Side-chain swaps in a nanobody designed against NapD

The target was the chaperone NapD from Burkholderiales.

Target sequence: MPITPRFIHIQPEAPEACEEWHVAGVAVHCTPARIAGVAGAVALMTGAEVHASSPEGKLVVTLEGPTARAIAAQLEVLHQLEGVLSAALVYQHGEDAASMAEEMGHELQPQGLH

Starting nanobody, numbered sequentially along the chain: EVQLVESGGGLVQPGRSLTLSCAASGFTISNYAMGWYRQAPGKQRELVAAIYNDGTYYADSVKGRFTISRDNAKNSIYLQMNSLRPEDTALYYCAAKDESRKSDIYWGQGTQVTVSS

Computed backbone of the complex, before any changes:
Amino acid sequence: MPITPRFIHIQPEAPEACEEWHVAGVAVHCTPARIAGVAGAVALMTGAEVHASSPEGKLVVTLEGPTARAIAAQLEVLHQLEGVLSAALVYQHGEDAASMAEEMGHELQPQGLH
Amino acid sequence: EVQLVESGGGLVQPGRSLTLSCAASGFTISNYAMGWYRQAPGKQRELVAAIYNDGTYYADSVKGRFTISRDNAKNSIYLQMNSLRPEDTALYYCAAKDESRKSDIYWGQGTQVTVSS
């Protein structure tokens, strides 16, 4: 068990193997006619969920997975869904052994990981 | 105990049609996202079609040729595949997931579709 991570100070797309759990919020935009279909595809993706949508075709999608690379792969799937005009990462948070020690630091969004 | 049982695969000539069926047990499909994935040899598994609430999704490669449908009374979904092409050859899996991103996808065993002259 590598317990003393020297730190994997998180940079986007750092592909290394530490125990990690990542969450991301993604703003997805599609045409209004495609909202229900895109939501259905997202609902059938591992680690993905539609939290909200608007009549204008904006969806808030949350992703989770074991690595930053898994999040990136899920984001690619969102970009490739038919009817998706854009998918923009709004936030990403990764947790590893070092960042669990930091979590008490009252930073911006220590969201529940659910 | 969740089960998904696919049927309807087979060998067909290009341009012909097949209907795949997936019968679900252990849960009510009306509350789940349901869909079809396929995996050709040497390729990554891809989502072909999905149905959830009132929405349907189709991959671009099958749009206009494939239709997913749901029959809640039979607790089943179907994939009507028209104008089949050799590149549709794959193992087709029924998939189900409840709304939570933490839930795993339940998979059927797969049914083989082979489109060849």

All structures and outcomes below were computed predictions, not laboratory measurements.

Round 1. The starting binder, the first parent, received Y57->L and Y58->K in CDR2 and E99->Y and R101->L in CDR3. Y57 had contacted target G37, A41, L81 and E82, R101 had salt-bridged target E49 and E64, and the other two had made only glancing contact. The predicted interface was far less stable. The binder shifted, and of the new residues only L57 kept a steady contact, with target L81. Losing two well-connected side chains probably contributed.

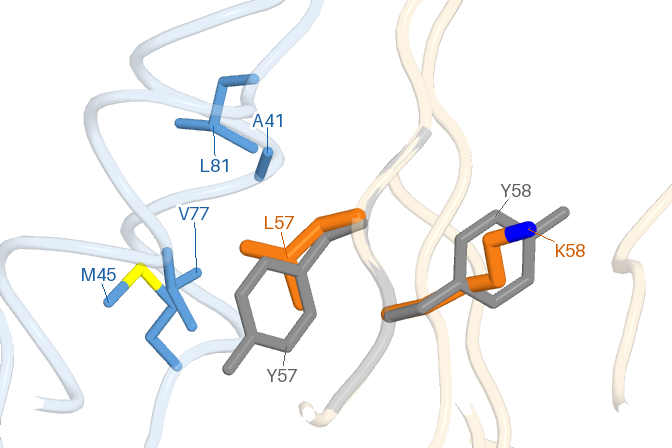
Y57->L and Y58->K, old side chains gray and new ones orange, with target A41, M45, V77 and L81 in blue. Throughout, dashed lines are the polar contacts of just the one model drawn; the discussion ignores those that don't recur across predictions.

Round 2. R101->S alone replaced the arginine that had lain against target G47, A48, E49, T62 and E64. The modelled interaction suffered. S101 made no lasting contact, and the binder moved. Binder K102 took over the salt bridge to target E49, apparently an incomplete substitute.

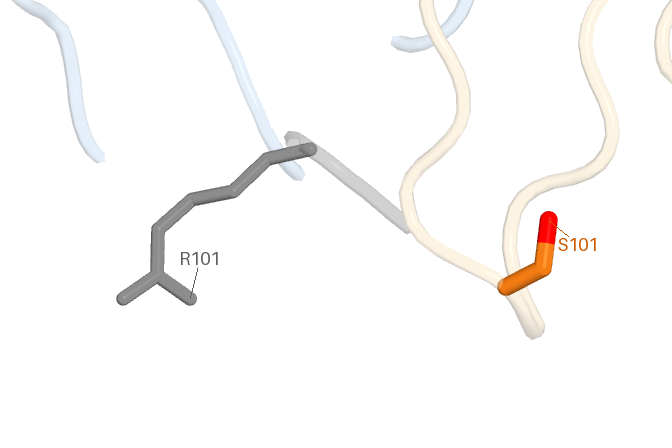
R101->S, with the parent overlaid on the variant's pose.

Round 3. S103->L changed a CDR3 serine that had no steady target contact. The swap was predicted to boost affinity, and the variant became the parent. L103 packed against target W21 and E64, suggesting a gain from nonpolar contact with the tryptophan. Binder R101 also gave up its packing against target G47, A48 and E49, while K102 engaged that stretch and formed a backbone hydrogen bond with G47.

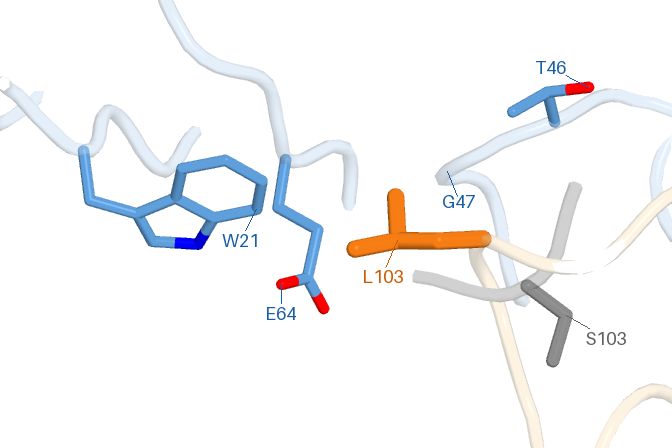
S103->L with target W21, T46, G47 and E64.

Round 4. A50->T enlarged a CDR2 residue that had grazed target G40, A41 and L44. The variant was expected to associate less readily than the parent. T50 packed against all three, but its branched, partly polar side chain may have crowded this helix face.

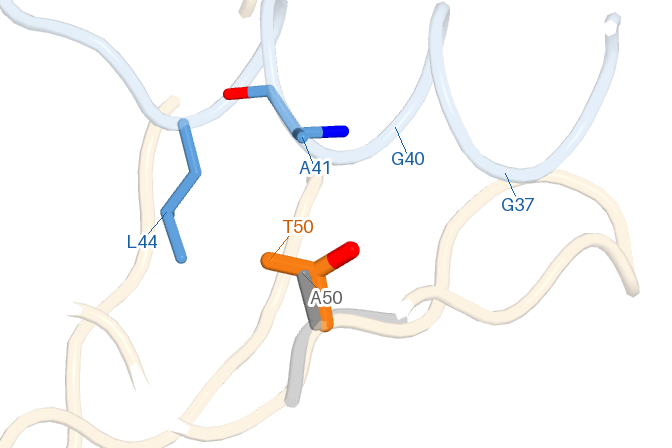
A50->T with target G37, G40, A41 and L44.

Round 5. A33->Y and G35->S in CDR1 accompanied G55->A in CDR2 and E99->P. A33 had rested on target A43 and L44, and both glycines had skimmed the same helix. E99 had touched target A43 and E49 and hydrogen-bonded the V50 backbone. The computed interface was much less stable. The binder could not be placed with confidence, so contacts offered no explanation, though tyrosine may have been too large for position 33.

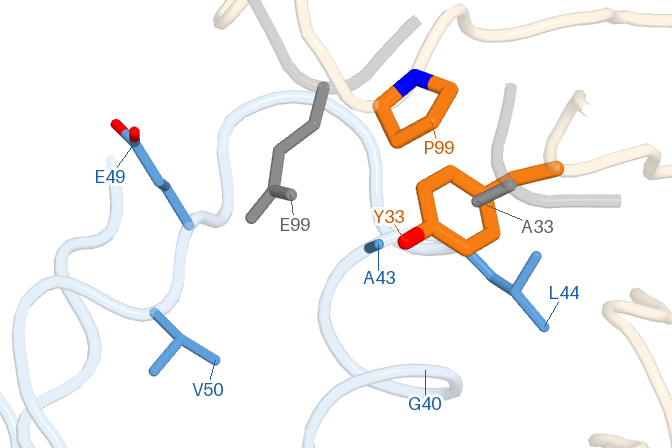
A33->Y and E99->P with target G40, A43, L44, E49 and V50.

Round 6. G55->V and T56->S altered CDR2, where both old residues had brushed target G37, and G55 also target A36. The predicted interaction weakened. V55 packed against target A36, while S56 remained marginal. These contacts did not explain the loss; the turn may have needed glycine's flexibility.

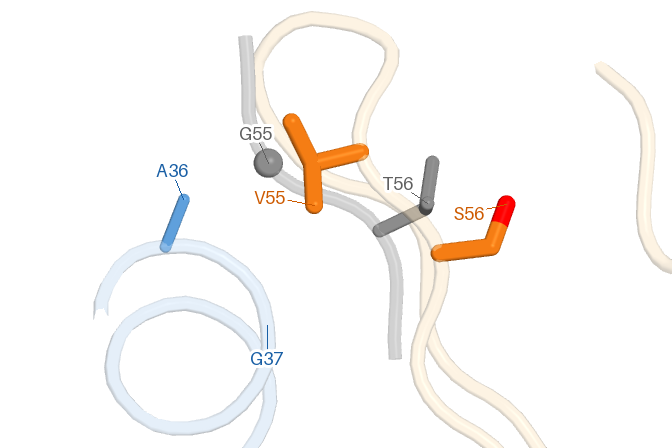
G55->V and T56->S with target A36 and G37.

Round 7. Y57->K was paired with K102->H. Y57 had hydrogen-bonded the target E82 backbone besides packing nearby, and K102 had salt-bridged target E49 and E64. The swaps were predicted to reduce affinity sharply. No reliable pose emerged. Lysine plausibly replaced the tyrosine ring poorly, but the two effects were not separable.

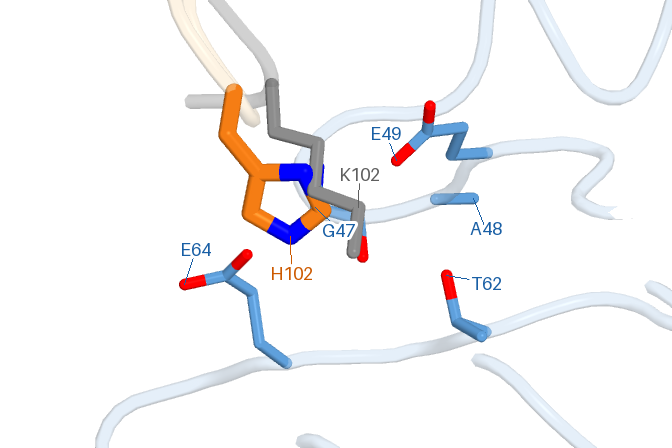
K102->H overlaid on the parent's pose, with target G47, A48, E49, T62 and E64.

Round 8. G35->I and Y52->R replaced a glycine just reaching target L44 and a CDR2 tyrosine covering target G40 and A43. The variant was modelled as associating far less readily than the parent. Its placement was uncertain. Either added bulk at 35 or a charge against the small, uncharged helix residues could have been responsible.

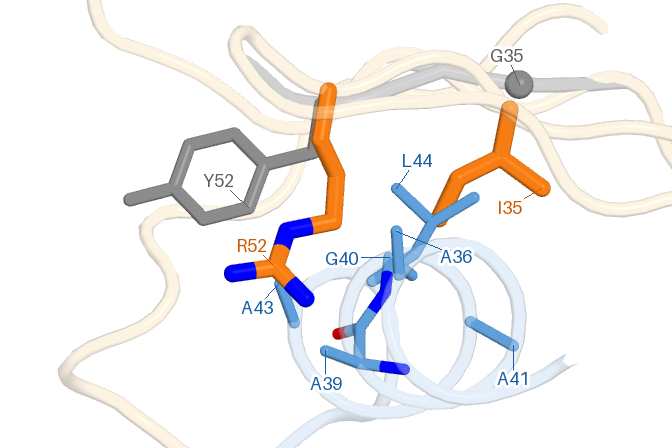
Y52->R and G35->I overlaid on the parent's pose, with target G40, A41, A43 and L44.

Round 9. G35->K changed only that glycine beside target L44. The predicted interface lost much of its stability. Again no dependable pose was found. There was probably no room for a long, charged side chain near the leucine, consistent with the losses in both earlier variants that enlarged position 35.

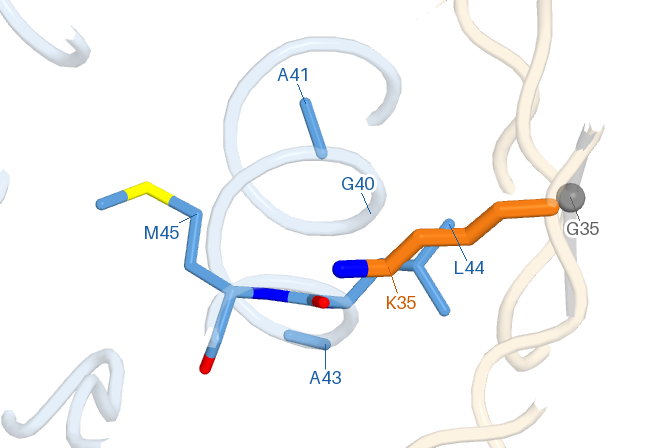
G35->K overlaid on the parent's pose, with target A41, A43, L44 and M45.

Round 10. E99->F replaced the glutamate that had touched target A43, hydrogen-bonded the V50 backbone and sat near the like-charged E49. The modelled interaction suffered badly. F99 packed against target A39, A43 and V50, but the binder shifted, and its A33, Y52 and Y57 each lost a helix contact. The ring apparently made room for itself at their expense.

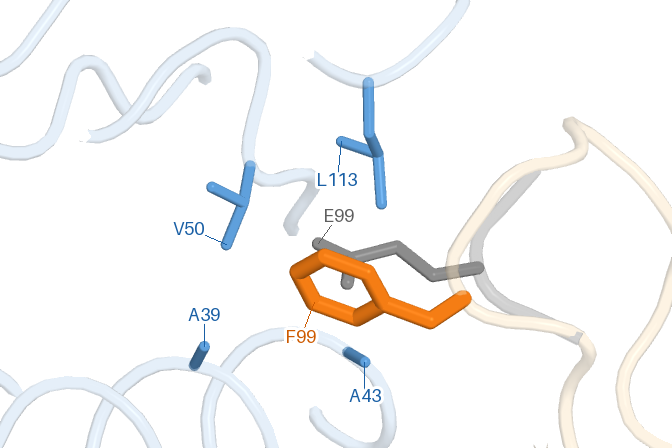
E99->F with target A39, A43, V50 and L113.

Round 11. K97->H changed the CDR3 lysine that had hydrogen-bonded the backbone of target A43, M45 and A48. The swap was expected to reduce affinity greatly. The binder had no well-defined placement. Lysine's amine suits the exposed carbonyls at a helix end, and the shorter, mostly neutral histidine probably could not serve them.

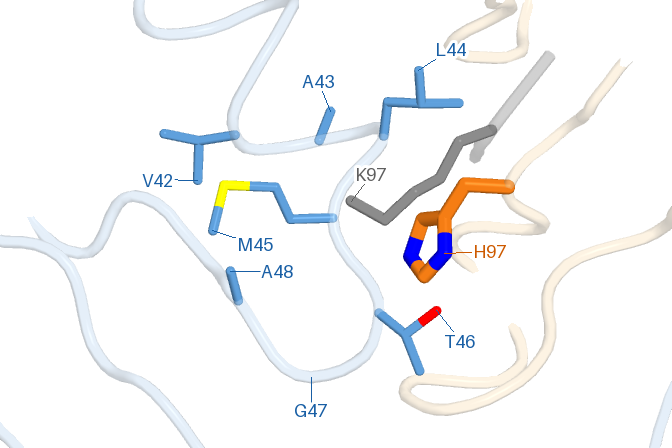
K97->H with target residues V42 through A48.

Round 12. N53->K, E99->P, L103->H and D104->Y were combined. N53 in CDR2 and D104 in CDR3 had lacked steady contacts; E99 had met target A43, E49 and V50, and L103 target W21 and E64. The variant was predicted to associate less readily than the parent. H103 kept both partners and added a hydrogen bond to target E64, P99 retained only target A43, Y104 grazed target F7, and K53 stayed free. The lost V50 bond or greater polarity beside target W21 may have mattered, but neither was isolated.

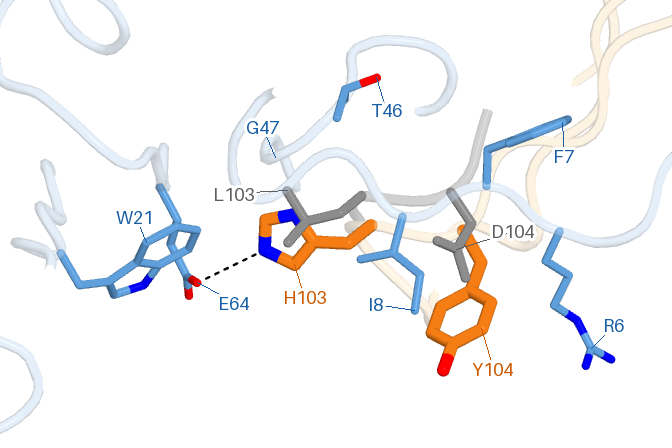
L103->H and D104->Y with target F7, W21, T46, G47 and E64.

Round 13. T56->E came with E99->Q. T56 had lightly touched target G37, and E99 had held its negative charge near target E49. The computed interface was more stable, and both swaps were carried forward. E56 remained peripheral, while Q99 left target E49 and V50 and hydrogen-bonded the A43 backbone. Removing repulsion while keeping a hydrogen bond, which phenylalanine and proline had not done, was a plausible reason, although E56 may also have contributed.

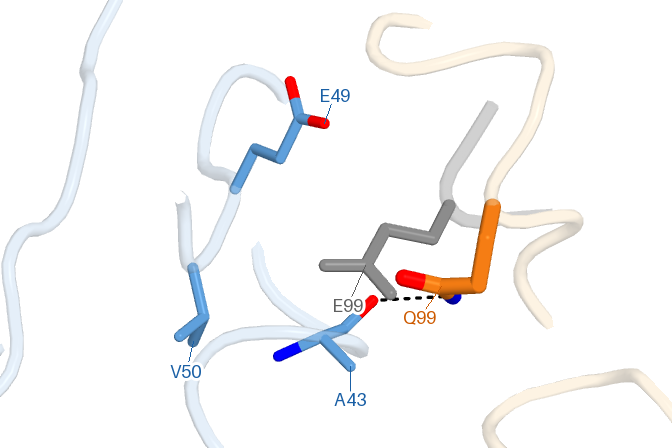
E99->Q with target A43, E49 and V50.

Round 14. Y52->R and Y57->M replaced two CDR2 rings, the first lying on target G40 and A43, the second on target G37, A41, L81 and E82. The predicted interaction deteriorated severely. No trustworthy pose remained. Flexible chains probably covered this glycine- and alanine-rich surface less well than flat rings.

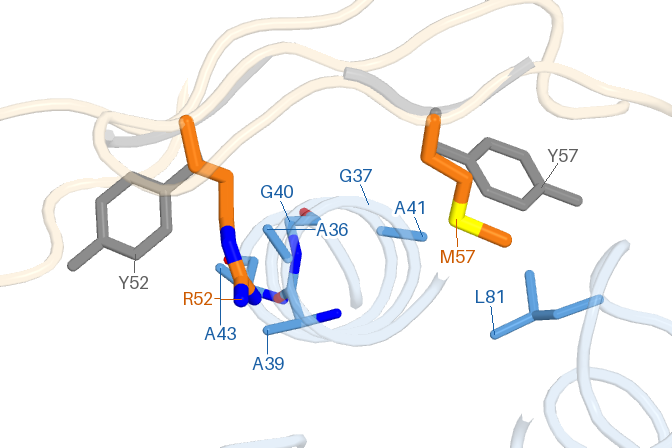
Y52->R and Y57->M overlaid on the parent's pose, with target G37, G40, A41, A43 and L81.

Round 15. The swaps were Y57->T, Q99->Y, K102->V and D104->Y. Y57 had spanned the target helix and the L81–E82 loop, Q99 had bonded to target A43, K102 had salt-bridged target E64, and D104 had been free. Together they were predicted to cut affinity steeply. The pose was unresolved and no single cause could be assigned, though losing Y57 and placing a ring at 99 echoed earlier setbacks.

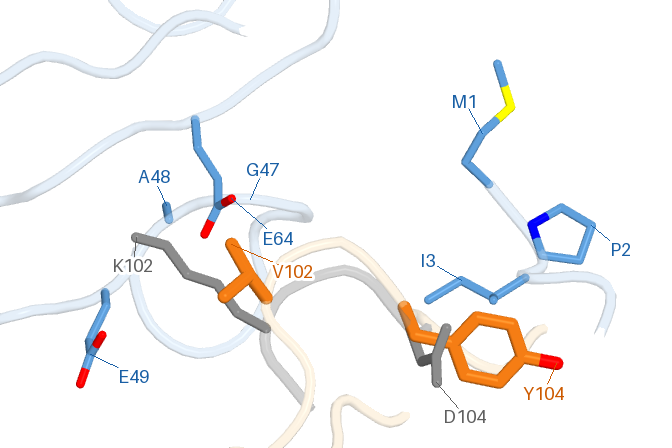
K102->V and D104->Y overlaid on the parent's pose, with target G47, A48, E49 and E64.

Round 16. N31->T in CDR1 joined Y52->W, K102->P and D104->T. Y52 had covered target G40 and A43, K102 had engaged target G47, A48, E49, T62 and E64, and the others had no steady partners. The variant was expected to associate more readily than the parent, and replaced it. W52 extended the packing to target A39 and V50. P102 lost the salt bridge but kept the backbone bond to target G47 and contact with E49; neither threonine made steady contact. A broader ring and a stiffer loop could each have helped.

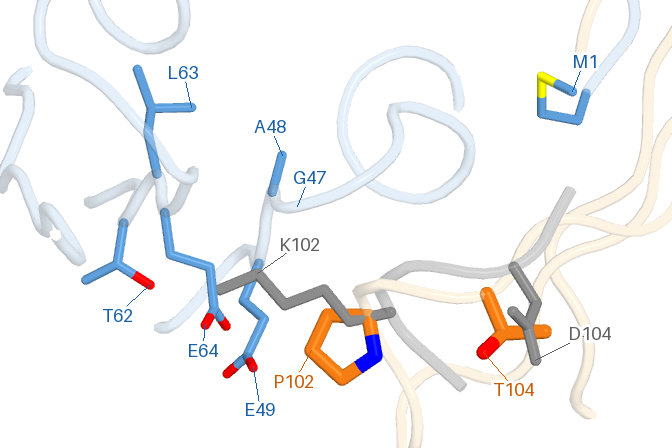
K102->P and D104->T with target G47, A48, E49, T62 and E64.

Round 17. A33->W and I105->H changed the alanine against target A43 and L44 and a CDR3 isoleucine skirting target L44 and T46. The modelled interface was far less stable. The binder could not be positioned reliably. As with tyrosine earlier, a large ring at 33 may have collided with the helix, but neither was tested alone.

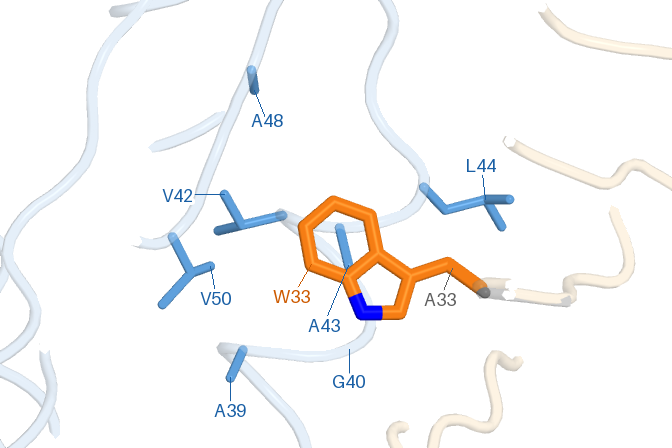
A33->W overlaid on the parent's pose, with target G40, A43, L44 and V50.

Round 18. K97->E and P102->A replaced the lysine bonded to the target A43, M45 and A48 backbone and the proline beside target G47 and E49. The predicted interaction suffered heavily. No convincing pose was obtained. Glutamate cannot ordinarily donate hydrogen bonds to carbonyls, making it the likelier cause, though alanine may also have loosened the loop.

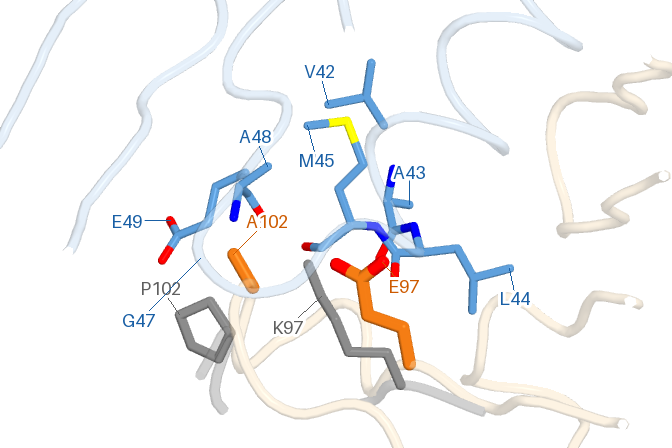
K97->E and P102->A overlaid on the parent's pose, with target A43, M45, G47, A48 and E49.

The best design came from round 16 and carried N31->T, Y52->W, T56->E, E99->Q, K102->P, S103->L and D104->T. Its interface was confidently modelled and predicted to be far better than the starting one.

Final sequence: EVQLVESGGGLVQPGRSLTLSCAASGFTISTYAMGWYRQAPGKQRELVAAIWNDGEYYADSVKGRFTISRDNAKNSIYLQMNSLRPEDTALYYCAAKDQSRPLTIYWGQGTQVTVSS

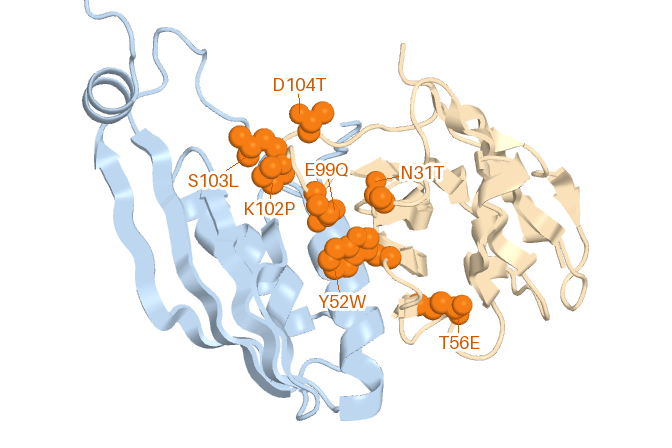
The final complex, target pale blue and binder pale orange, with side chains differing from the start as orange spheres.

The predictions favored a binder fitted closely to the target helix from G37 to L44. Aromatic residues at binder 52 and 57 covered its small side chains, with Y57 also reaching target L81 and E82, while framework Y37 and L47 met target L44 and A41, respectively. In CDR3, the preferred residues were lysine at 97 for the backbone around the helix end, a neutral hydrogen-bonding residue at 99, and leucine at 103 against target W21. Position 102 supplied a backbone bond to target G47, and its salt bridge was dispensable in the final combination.

The predictions also favored keeping binder positions 33, 35, 50 and 55 small, although only 35 and 50 were tested singly. They argued against replacing K97 or Y57, putting arginine at 52 or adding a ring at 99, with the evidence for 52 and 57 coming only from combined swaps. Extra contact alone was not enough: bulk appeared useful only where it left the close fit on the helix intact.